# Minibinder contacts with a Bradyrhizobium pyridoxamine 5'-phosphate oxidase family protein

The surface covered by the binder consisted of a helix and neighbouring loops on a pyridoxamine 5'-phosphate oxidase family protein from Bradyrhizobium. The structures and binding effects described here were model predictions, not experimental findings.

Target sequence: MDKSGVAPWTTCSKLQIQALLDQHRTMRIATLRPDGWPQVTTVGYANEGFAIYFLCGKDSQKAFNLARDNRVSLAIDDDPSLVREITGLSIAAHADVVNDPLEWEKALNLLFQRYPEQKSMPDPLPTPANVRIFRLIPMVISLLDYSKGFGHTELFTC

Starting minibinder, 81 residues: GLTDKELRERVQYLIKKYGLDLTEEQESKFARGIAFIEVILAKFGSKERFEKAGKVFFPDNPKLQAAYNKELDEVEKRLAQ

Folding the sequences together gives this model.
Amino acid sequence: MDKSGVAPWTTCSKLQIQALLDQHRTMRIATLRPDGWPQVTTVGYANEGFAIYFLCGKDSQKAFNLARDNRVSLAIDDDPSLVREITGLSIAAHADVVNDPLEWEKALNLLFQRYPEQKSMPDPLPTPANVRIFRLIPMVISLLDYSKGFGHTELFTC
Amino acid sequence: GLTDKELRERVQYLIKKYGLDLTEEQESKFARGIAFIEVILAKFGSKERFEKAGKVFFPDNPKLQAAYNKELDEVEKRLAQ
Repeated sequence: MDKSGVAPWTTCSKLQIQALLDQHRTMRIATLRPDGWPQVTTVGYANEGFAIYFLCGKDSQKAFNLARDNRVSLAIDDDPSLVREITGLSIAAHADVVNDPLEWEKALNLLFQRYPEQKSMPDPLPTPANVRIFRLIPMVISLLDYSKGFGHTELFTC
Repeated sequence: GLTDKELRERVQYLIKKYGLDLTEEQESKFARGIAFIEVILAKFGSKERFEKAGKVFFPDNPKLQAAYNKELDEVEKRLAQ
């Protein structure tokens, strides 16, 4: 750990963080309401490496919050039966709107691969006319691993 | 901005205008492409990325690619006013 309390990147930590991103399908995302209160919701996500994508309705509270202030915090974990099994990620990022058509289609395909049942749902198919897709690039990652001790976390800057 | 109803109407208009015979999958891709043009193009200010995307979206359907490119040209002209 360096002098700022930030852990050095190792092959092991990169692999553990990558595995947690790859192994989950939902995250809790905190956005900022106009009045400054955090709003936390569960959303489906997909990733390509450390790049994270999710979508929401163009008129949703999340889309409104992010249009004003695109800072987010994410939690990615599960609910293990034993406390010493807690592992997970807390991630700070900016949520950038995906405007490039090729990236938008890539992100949509990644999301459909993670949630293939969405293709058969009666909802309108996603287009830029009804949804926004956001790209999240982690700025800070906290890796939680209680197997190394109750409350054990490691902080990484990206 | 463009509603789902307006998008469907625009897509059906273009299908008739260009005599397109599309599967459901092809129509869905075309609708997304038109939505990109109508909703997003103004944010980029340049159509080059959208032309490239059209080639990737519709590689084996030249009528569909031409319809997409003509709509792109018309929207760009509208934005330049």

Each variant was made from the best design at the time, called the parent, and compared with it. Residues belong to the binder unless marked as the target's.

## Binder helices 2 and 3

The short version for Arg32→Ala, in helix 2: worse predicted binding. The swap removed a long, positively charged side chain, but neither the starting design nor the variant could be placed reliably on the target, so no contact explained the result.

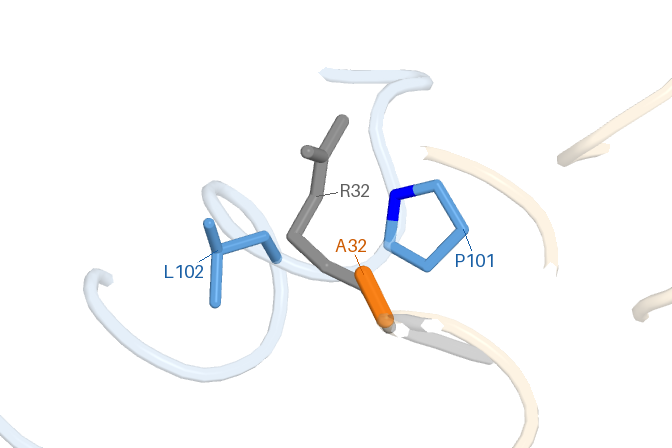
Arg32→Ala near target Pro101 and Leu102, with the old side chain gray, the new one orange and target residues blue. Each close-up shows one of several predicted models, with close polar atoms joined by dashes; only those that persist from model to model count as bonds in the text.

The variant combining Phe44→Ala, Arg49→Gln and Phe57→Leu far outperformed the parent in predicted binding. The binder now took up a defined position, in which Leu57 of helix 3 rested against target Glu105 and Gln49 grazed target Asp100 and Pro101. Ala44, in a loop, made no consistent contact. Smaller side chains may have let the binder settle against the target helix, though no single swap could be credited. This variant became the parent.

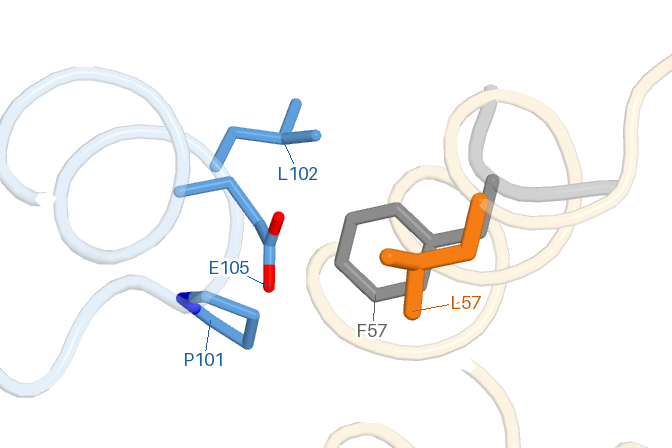
Phe57→Leu beside target Pro101, Leu102 and Glu105.

## Binder helix 1 and the target loop

Predicted binding by the variant with Leu7→Asn and Arg32→Glu trailed far behind the parent's. Leu7, in helix 1, had touched target Thr127. Arg32 had lain against target Trp104, Glu105, Leu108 and Thr127, forming a salt bridge with the glutamate. The variant had no dependable placement. Charge reversal beside target Glu105 was a plausible cause, although the loss of hydrophobic Leu7 may have contributed.

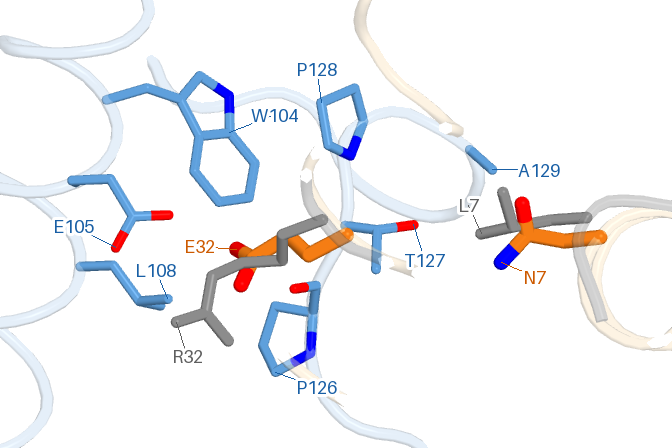
Leu7→Asn and Arg32→Glu with target Trp104, Glu105, Leu108 and Pro126 through Ala129.

The short version for Leu7→Met alone: binding was expected to weaken. Leucine had met target Thr127, whereas methionine met target Ala129 instead. Both are hydrophobic, so the branched, less flexible leucine may simply have fitted this loop better.

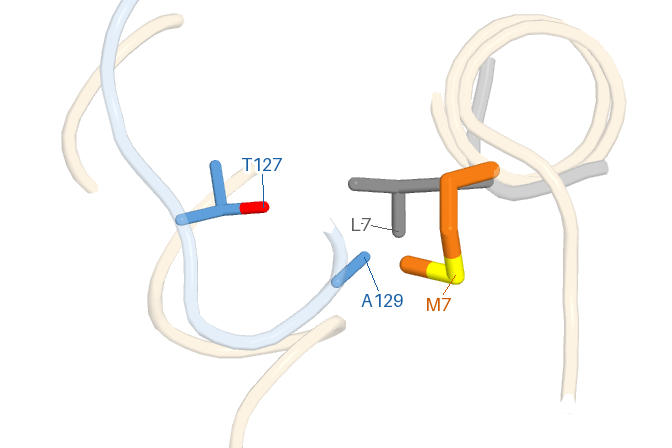
Leu7→Met beside target Thr127 and Ala129.

## Binder helix 2 and the adjacent part of helix 3

The variant with Arg32→Phe and Phe50→Val greatly underperformed the parent in modelled binding. No clear bound arrangement remained. Phenylalanine could not replace the salt bridge to target Glu105, and valine offered less surface where Phe50, in helix 3, had covered target Pro101. Either loss could have mattered.

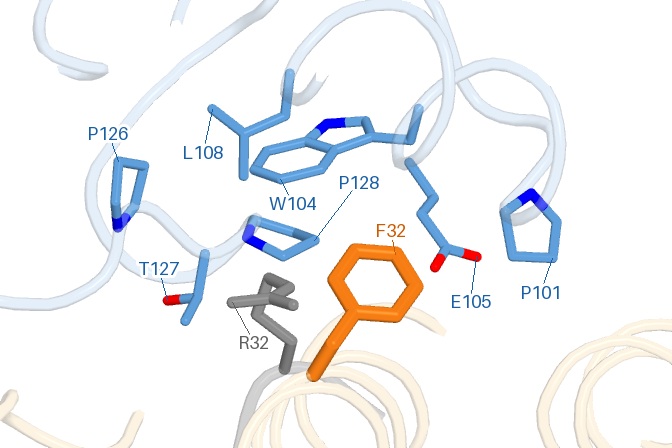
Arg32→Phe among target residues including Trp104, Glu105, Leu108 and Thr127.

With Val39→Lys and Gln49→Asn, computed binding fell far short of the parent's. Val39, in helix 2, had nestled against target Pro128 and Ala129, while Gln49 had only brushed target Asp100 and Pro101. The variant's position was uncertain. A long, charged lysine probably suited that nonpolar loop patch poorly, but its effect could not be separated from the shortening at position 49.

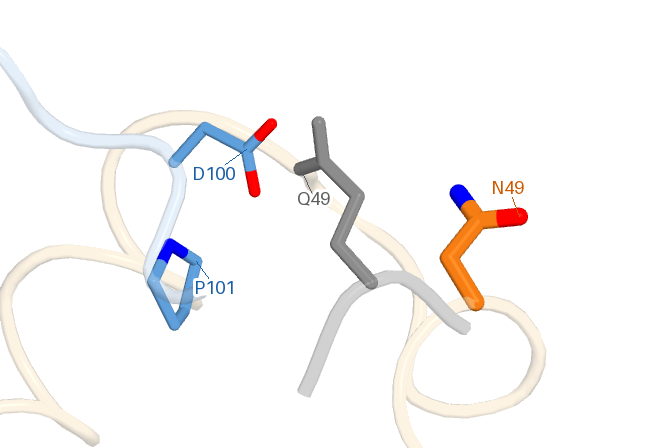
Gln49→Asn next to target Asp100 and Pro101.

The short version for Arg32→His: much worse predicted binding. This swap alone left the binder without a reliable placement. Histidine is shorter than arginine and mostly uncharged at neutral pH, which suggested that position 32 needed reach toward target Trp104 and Leu108, a charge to pair with target Glu105, or both.

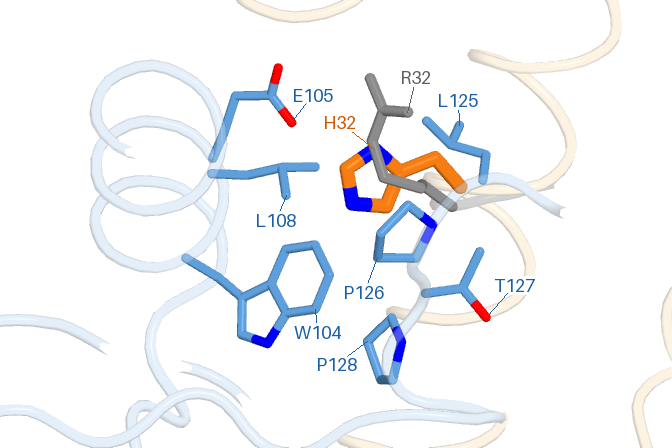
Arg32→His with target Trp104, Glu105, Leu108 and Leu125 through Pro128.

The variant carrying Arg32→Tyr and Val39→Lys was predicted to underperform the parent by a wide margin. It had no well-defined complex. Tyrosine removed the charge facing target Glu105, and lysine added one where valine had met target Pro128 and Ala129, so both parts of the helix 2 contact may have suffered.

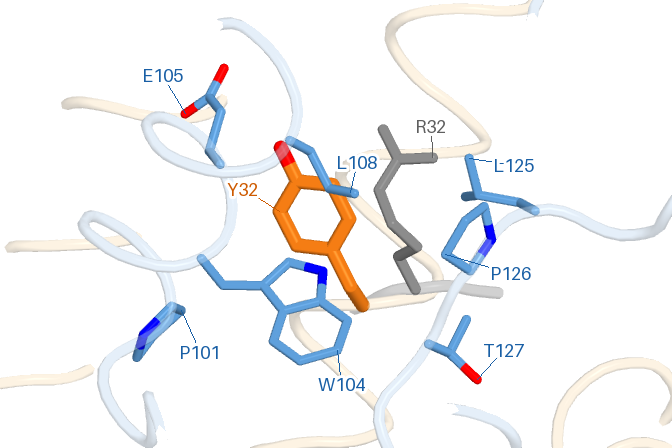
Arg32→Tyr among target residues including Pro101, Trp104, Glu105 and Leu108.

Modelled binding by the Phe50→Tyr variant trailed that of the parent. Both rings sat against target Pro101, so the contacts did not explain the difference. The added hydroxyl may have been costly to bury without a hydrogen-bond partner.

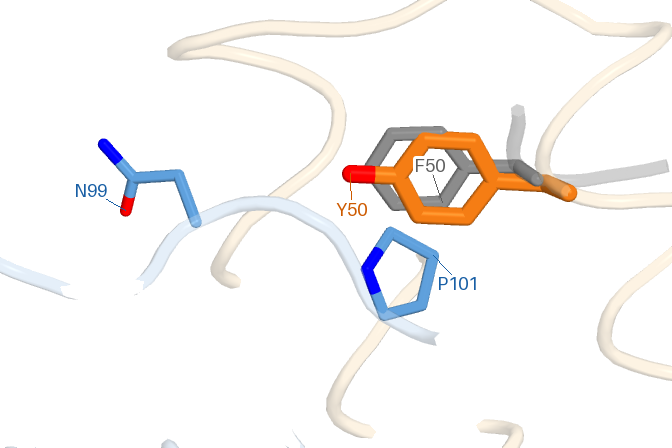
Phe50→Tyr beside target Asn99 and Pro101.

For Arg32→Tyr with Gly33→Tyr, the short version was a large predicted loss of binding. The variant could not be positioned with confidence. Arginine's pairing with target Glu105 was again removed. Gly33 had made no lasting target contact, but a bulky ring there could have crowded the binder's own helices.

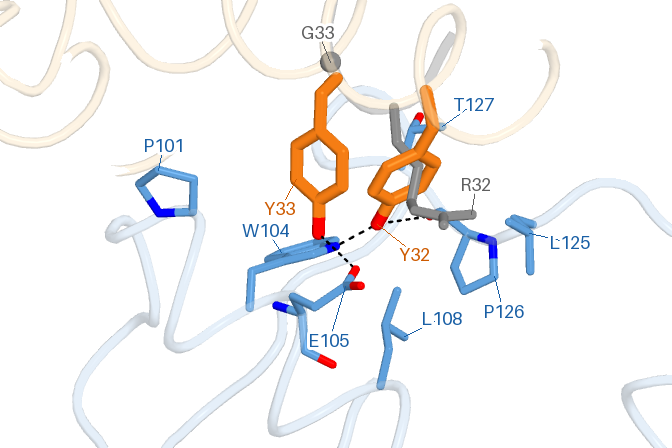
Arg32→Tyr and Gly33→Tyr near target residues including Trp104, Glu105 and Leu108.

## Contacts along the target helix

The variant with Lys52→Ala and Ala53→Leu, both in helix 3, heavily underperformed the parent in predicted binding. Lys52 had leaned on target Leu102 and Ala53 on target Pro101, whereas the variant found no settled position. Lost packing at 52 or an awkward fit at 53 could have been responsible.

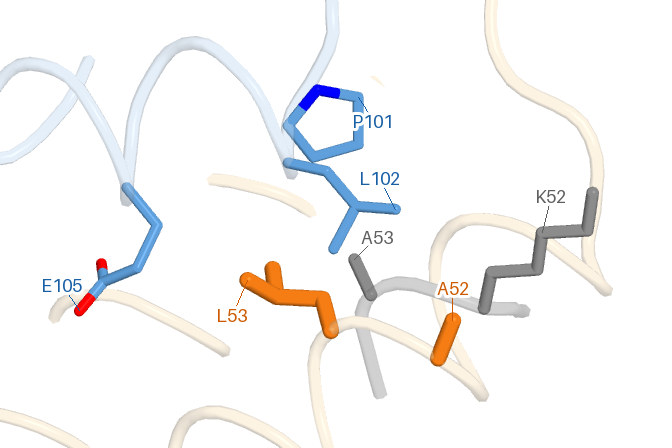
Lys52→Ala and Ala53→Leu with target Pro101, Leu102 and Glu105.

Predicted binding by the Ala53→Ile variant surpassed that of the parent. Alanine had reached only target Pro101, while isoleucine also met target Leu102 and Glu105, apparently filling spare room along the helix. Gln49 now rested on target Pro101 as well. Arg32 lost its packing against target Glu105 and Thr127 but kept the salt bridge, and Phe36 lost contact with target Glu105. This variant became the parent.

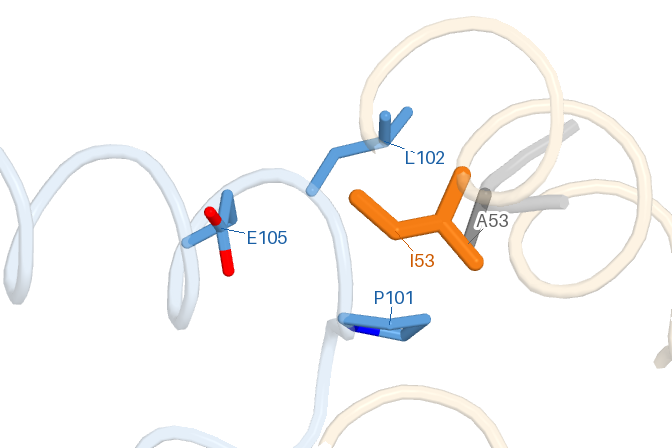
Ala53→Ile beside target Pro101, Leu102 and Glu105.

The short version for Lys52→Arg: binding was predicted to be far weaker. Arginine preserved both the positive charge and the contact with target Leu102, but Gln49 lost its packing against target Pro101. The broader arginine tip may have shifted helix 3, although the contacts did little to explain so large a drop.

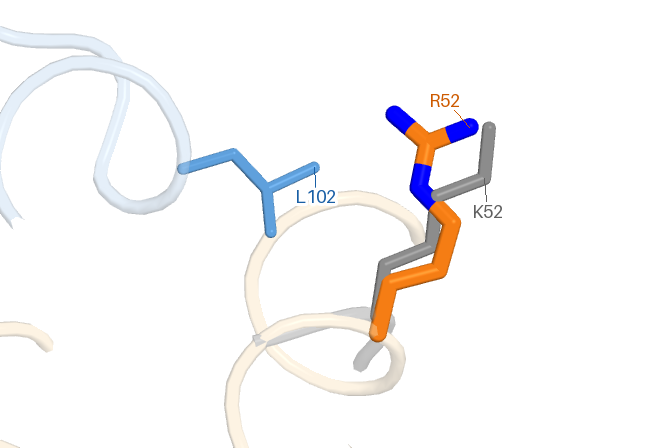
Lys52→Arg next to target Leu102.

The variant pairing Arg32→Tyr with Ile40→Arg was computed to bind far less well than the parent. Its placement became unreliable. Arg32 had engaged target Trp104, Glu105 and Leu108, and Ile40, also in helix 2, had fitted against target Asn99 and Pro128. Besides removing the salt bridge, the swaps put a charge into what was probably a sheltered position.

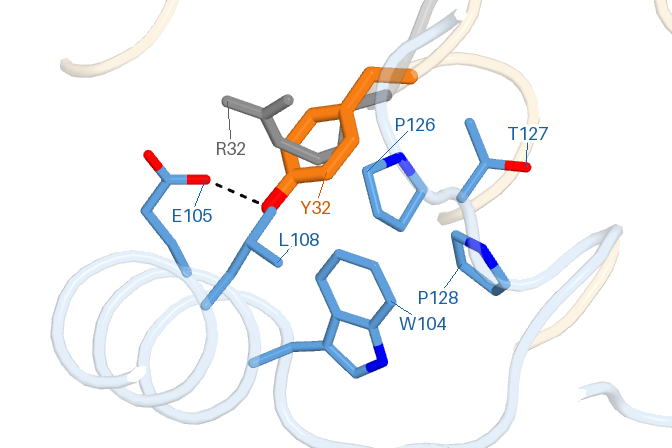
Arg32→Tyr with target Trp104, Glu105, Leu108 and Pro126 through Pro128.

Expected binding by the Ile53→Leu variant lagged behind the parent's. Leucine kept the contacts with target Pro101 and Glu105 but missed target Leu102. Arg32 regained target Thr127 and Gln49 formed a hydrogen bond to target Asp100, without making up the difference. Since the two side chains are isomers, shape seemed to matter, with isoleucine's branch near the backbone fitting better.

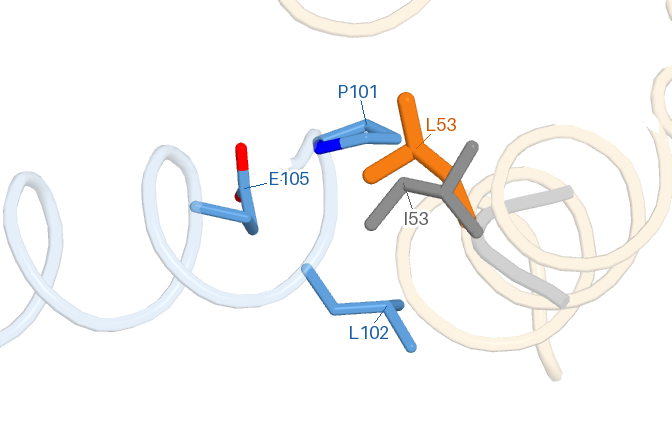
Ile53→Leu beside target Pro101, Leu102 and Glu105.

For Lys52→Ile, the short version was worse predicted binding. Both side chains touched target Leu102, leaving no obvious explanation in the contacts. Together with the arginine result, this suggested that neither positive charge nor hydrophobicity alone could stand in for lysine's slender, flexible chain.

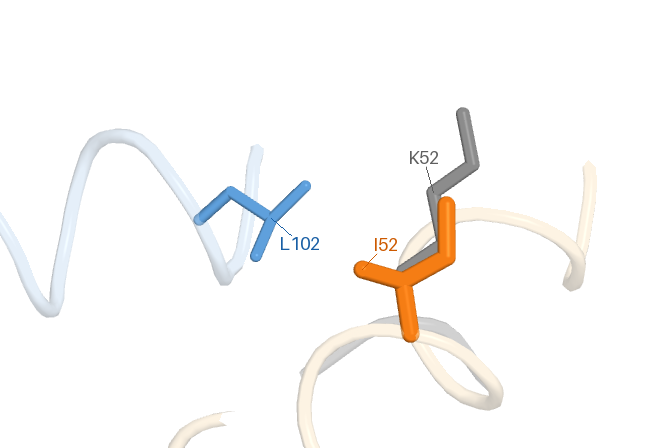
Lys52→Ile next to target Leu102.

The Phe36→Arg variant sharply underperformed the parent in modelled binding. From helix 2, Phe36 had spanned target Pro101, Trp104 and Pro128, linking the target's helix and loop. With arginine, no trustworthy arrangement emerged. A charged group was presumably a poor substitute for an aromatic ring among prolines and tryptophan.

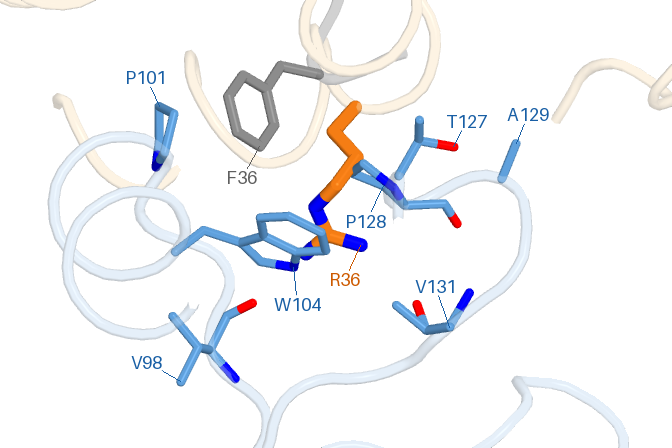
Phe36→Arg among target residues including Pro101, Trp104 and Pro128.

## The binder's N-terminal loop

Predicted binding by the variant with Gly1→Ser and Leu2→Tyr surpassed that of the parent. Gly1 had made no stable contact, whereas Ser1 grazed target Lys58. Tyr2, like the leucine before it, only brushed target Lys58 and Ala129. These faint contacts did not explain the gain or show which swap supplied it. Both swaps were kept.

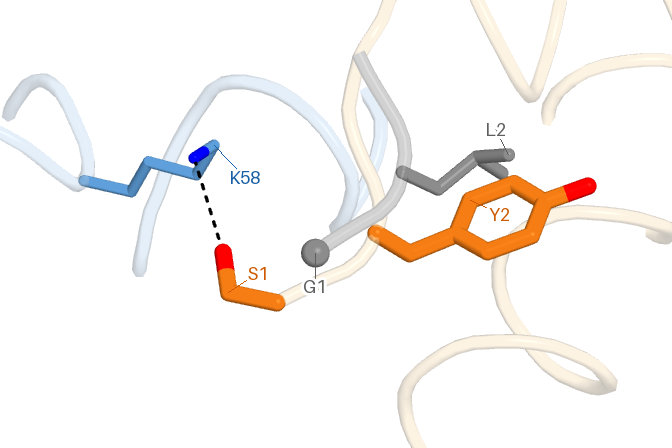
Gly1→Ser and Leu2→Tyr near target Lys58.

## The whole interface

The best design carried Gly1→Ser, Leu2→Tyr, Phe44→Ala, Arg49→Gln, Ala53→Ile and Phe57→Leu. It had a confidently modelled interface and was predicted to bind far better than the starting design.

Final sequence: SYTDKELRERVQYLIKKYGLDLTEEQESKFARGIAFIEVILAKAGSKEQFEKIGKVLFPDNPKLQAAYNKELDEVEKRLAQ

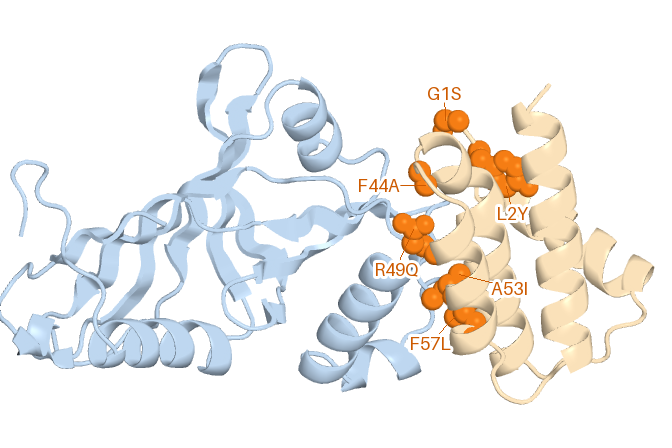
The final complex, with the target pale blue, the binder pale orange and side chains that differ from the start as orange spheres.

The predictions favored close nonpolar packing around target Pro101, Trp104 and Pro128, alongside a salt bridge to target Glu105. On helix 2, that meant long, positive Arg32 and aromatic Phe36, each supported by a large predicted loss when swapped alone. Nonpolar Ala35, Val39 and Ile40 covered target Pro128, although Ala35 was never varied and the others changed only in combinations. On helix 1, branched Leu7 met target Thr127 and Ala129, while the untested Asp4 formed a hydrogen bond to target Asn130.

On helix 3, the predictions favored Phe50 against target Pro101, Lys52 against target Leu102, and β-branched Ile53 across target Pro101, Leu102 and Glu105. Neutral Gln49 and aliphatic Leu57 flanked them, having arrived together with Ala44.

The changes to avoid, according to the predictions, were replacing Arg32, putting a positive charge at position 36 and, less certainly, doing so at 39 or 40. Even similar side chains fared worse, including methionine at 7, tyrosine at 50, arginine at 52 and leucine at 53, so this surface appeared to need the matching shape as well as the matching chemistry.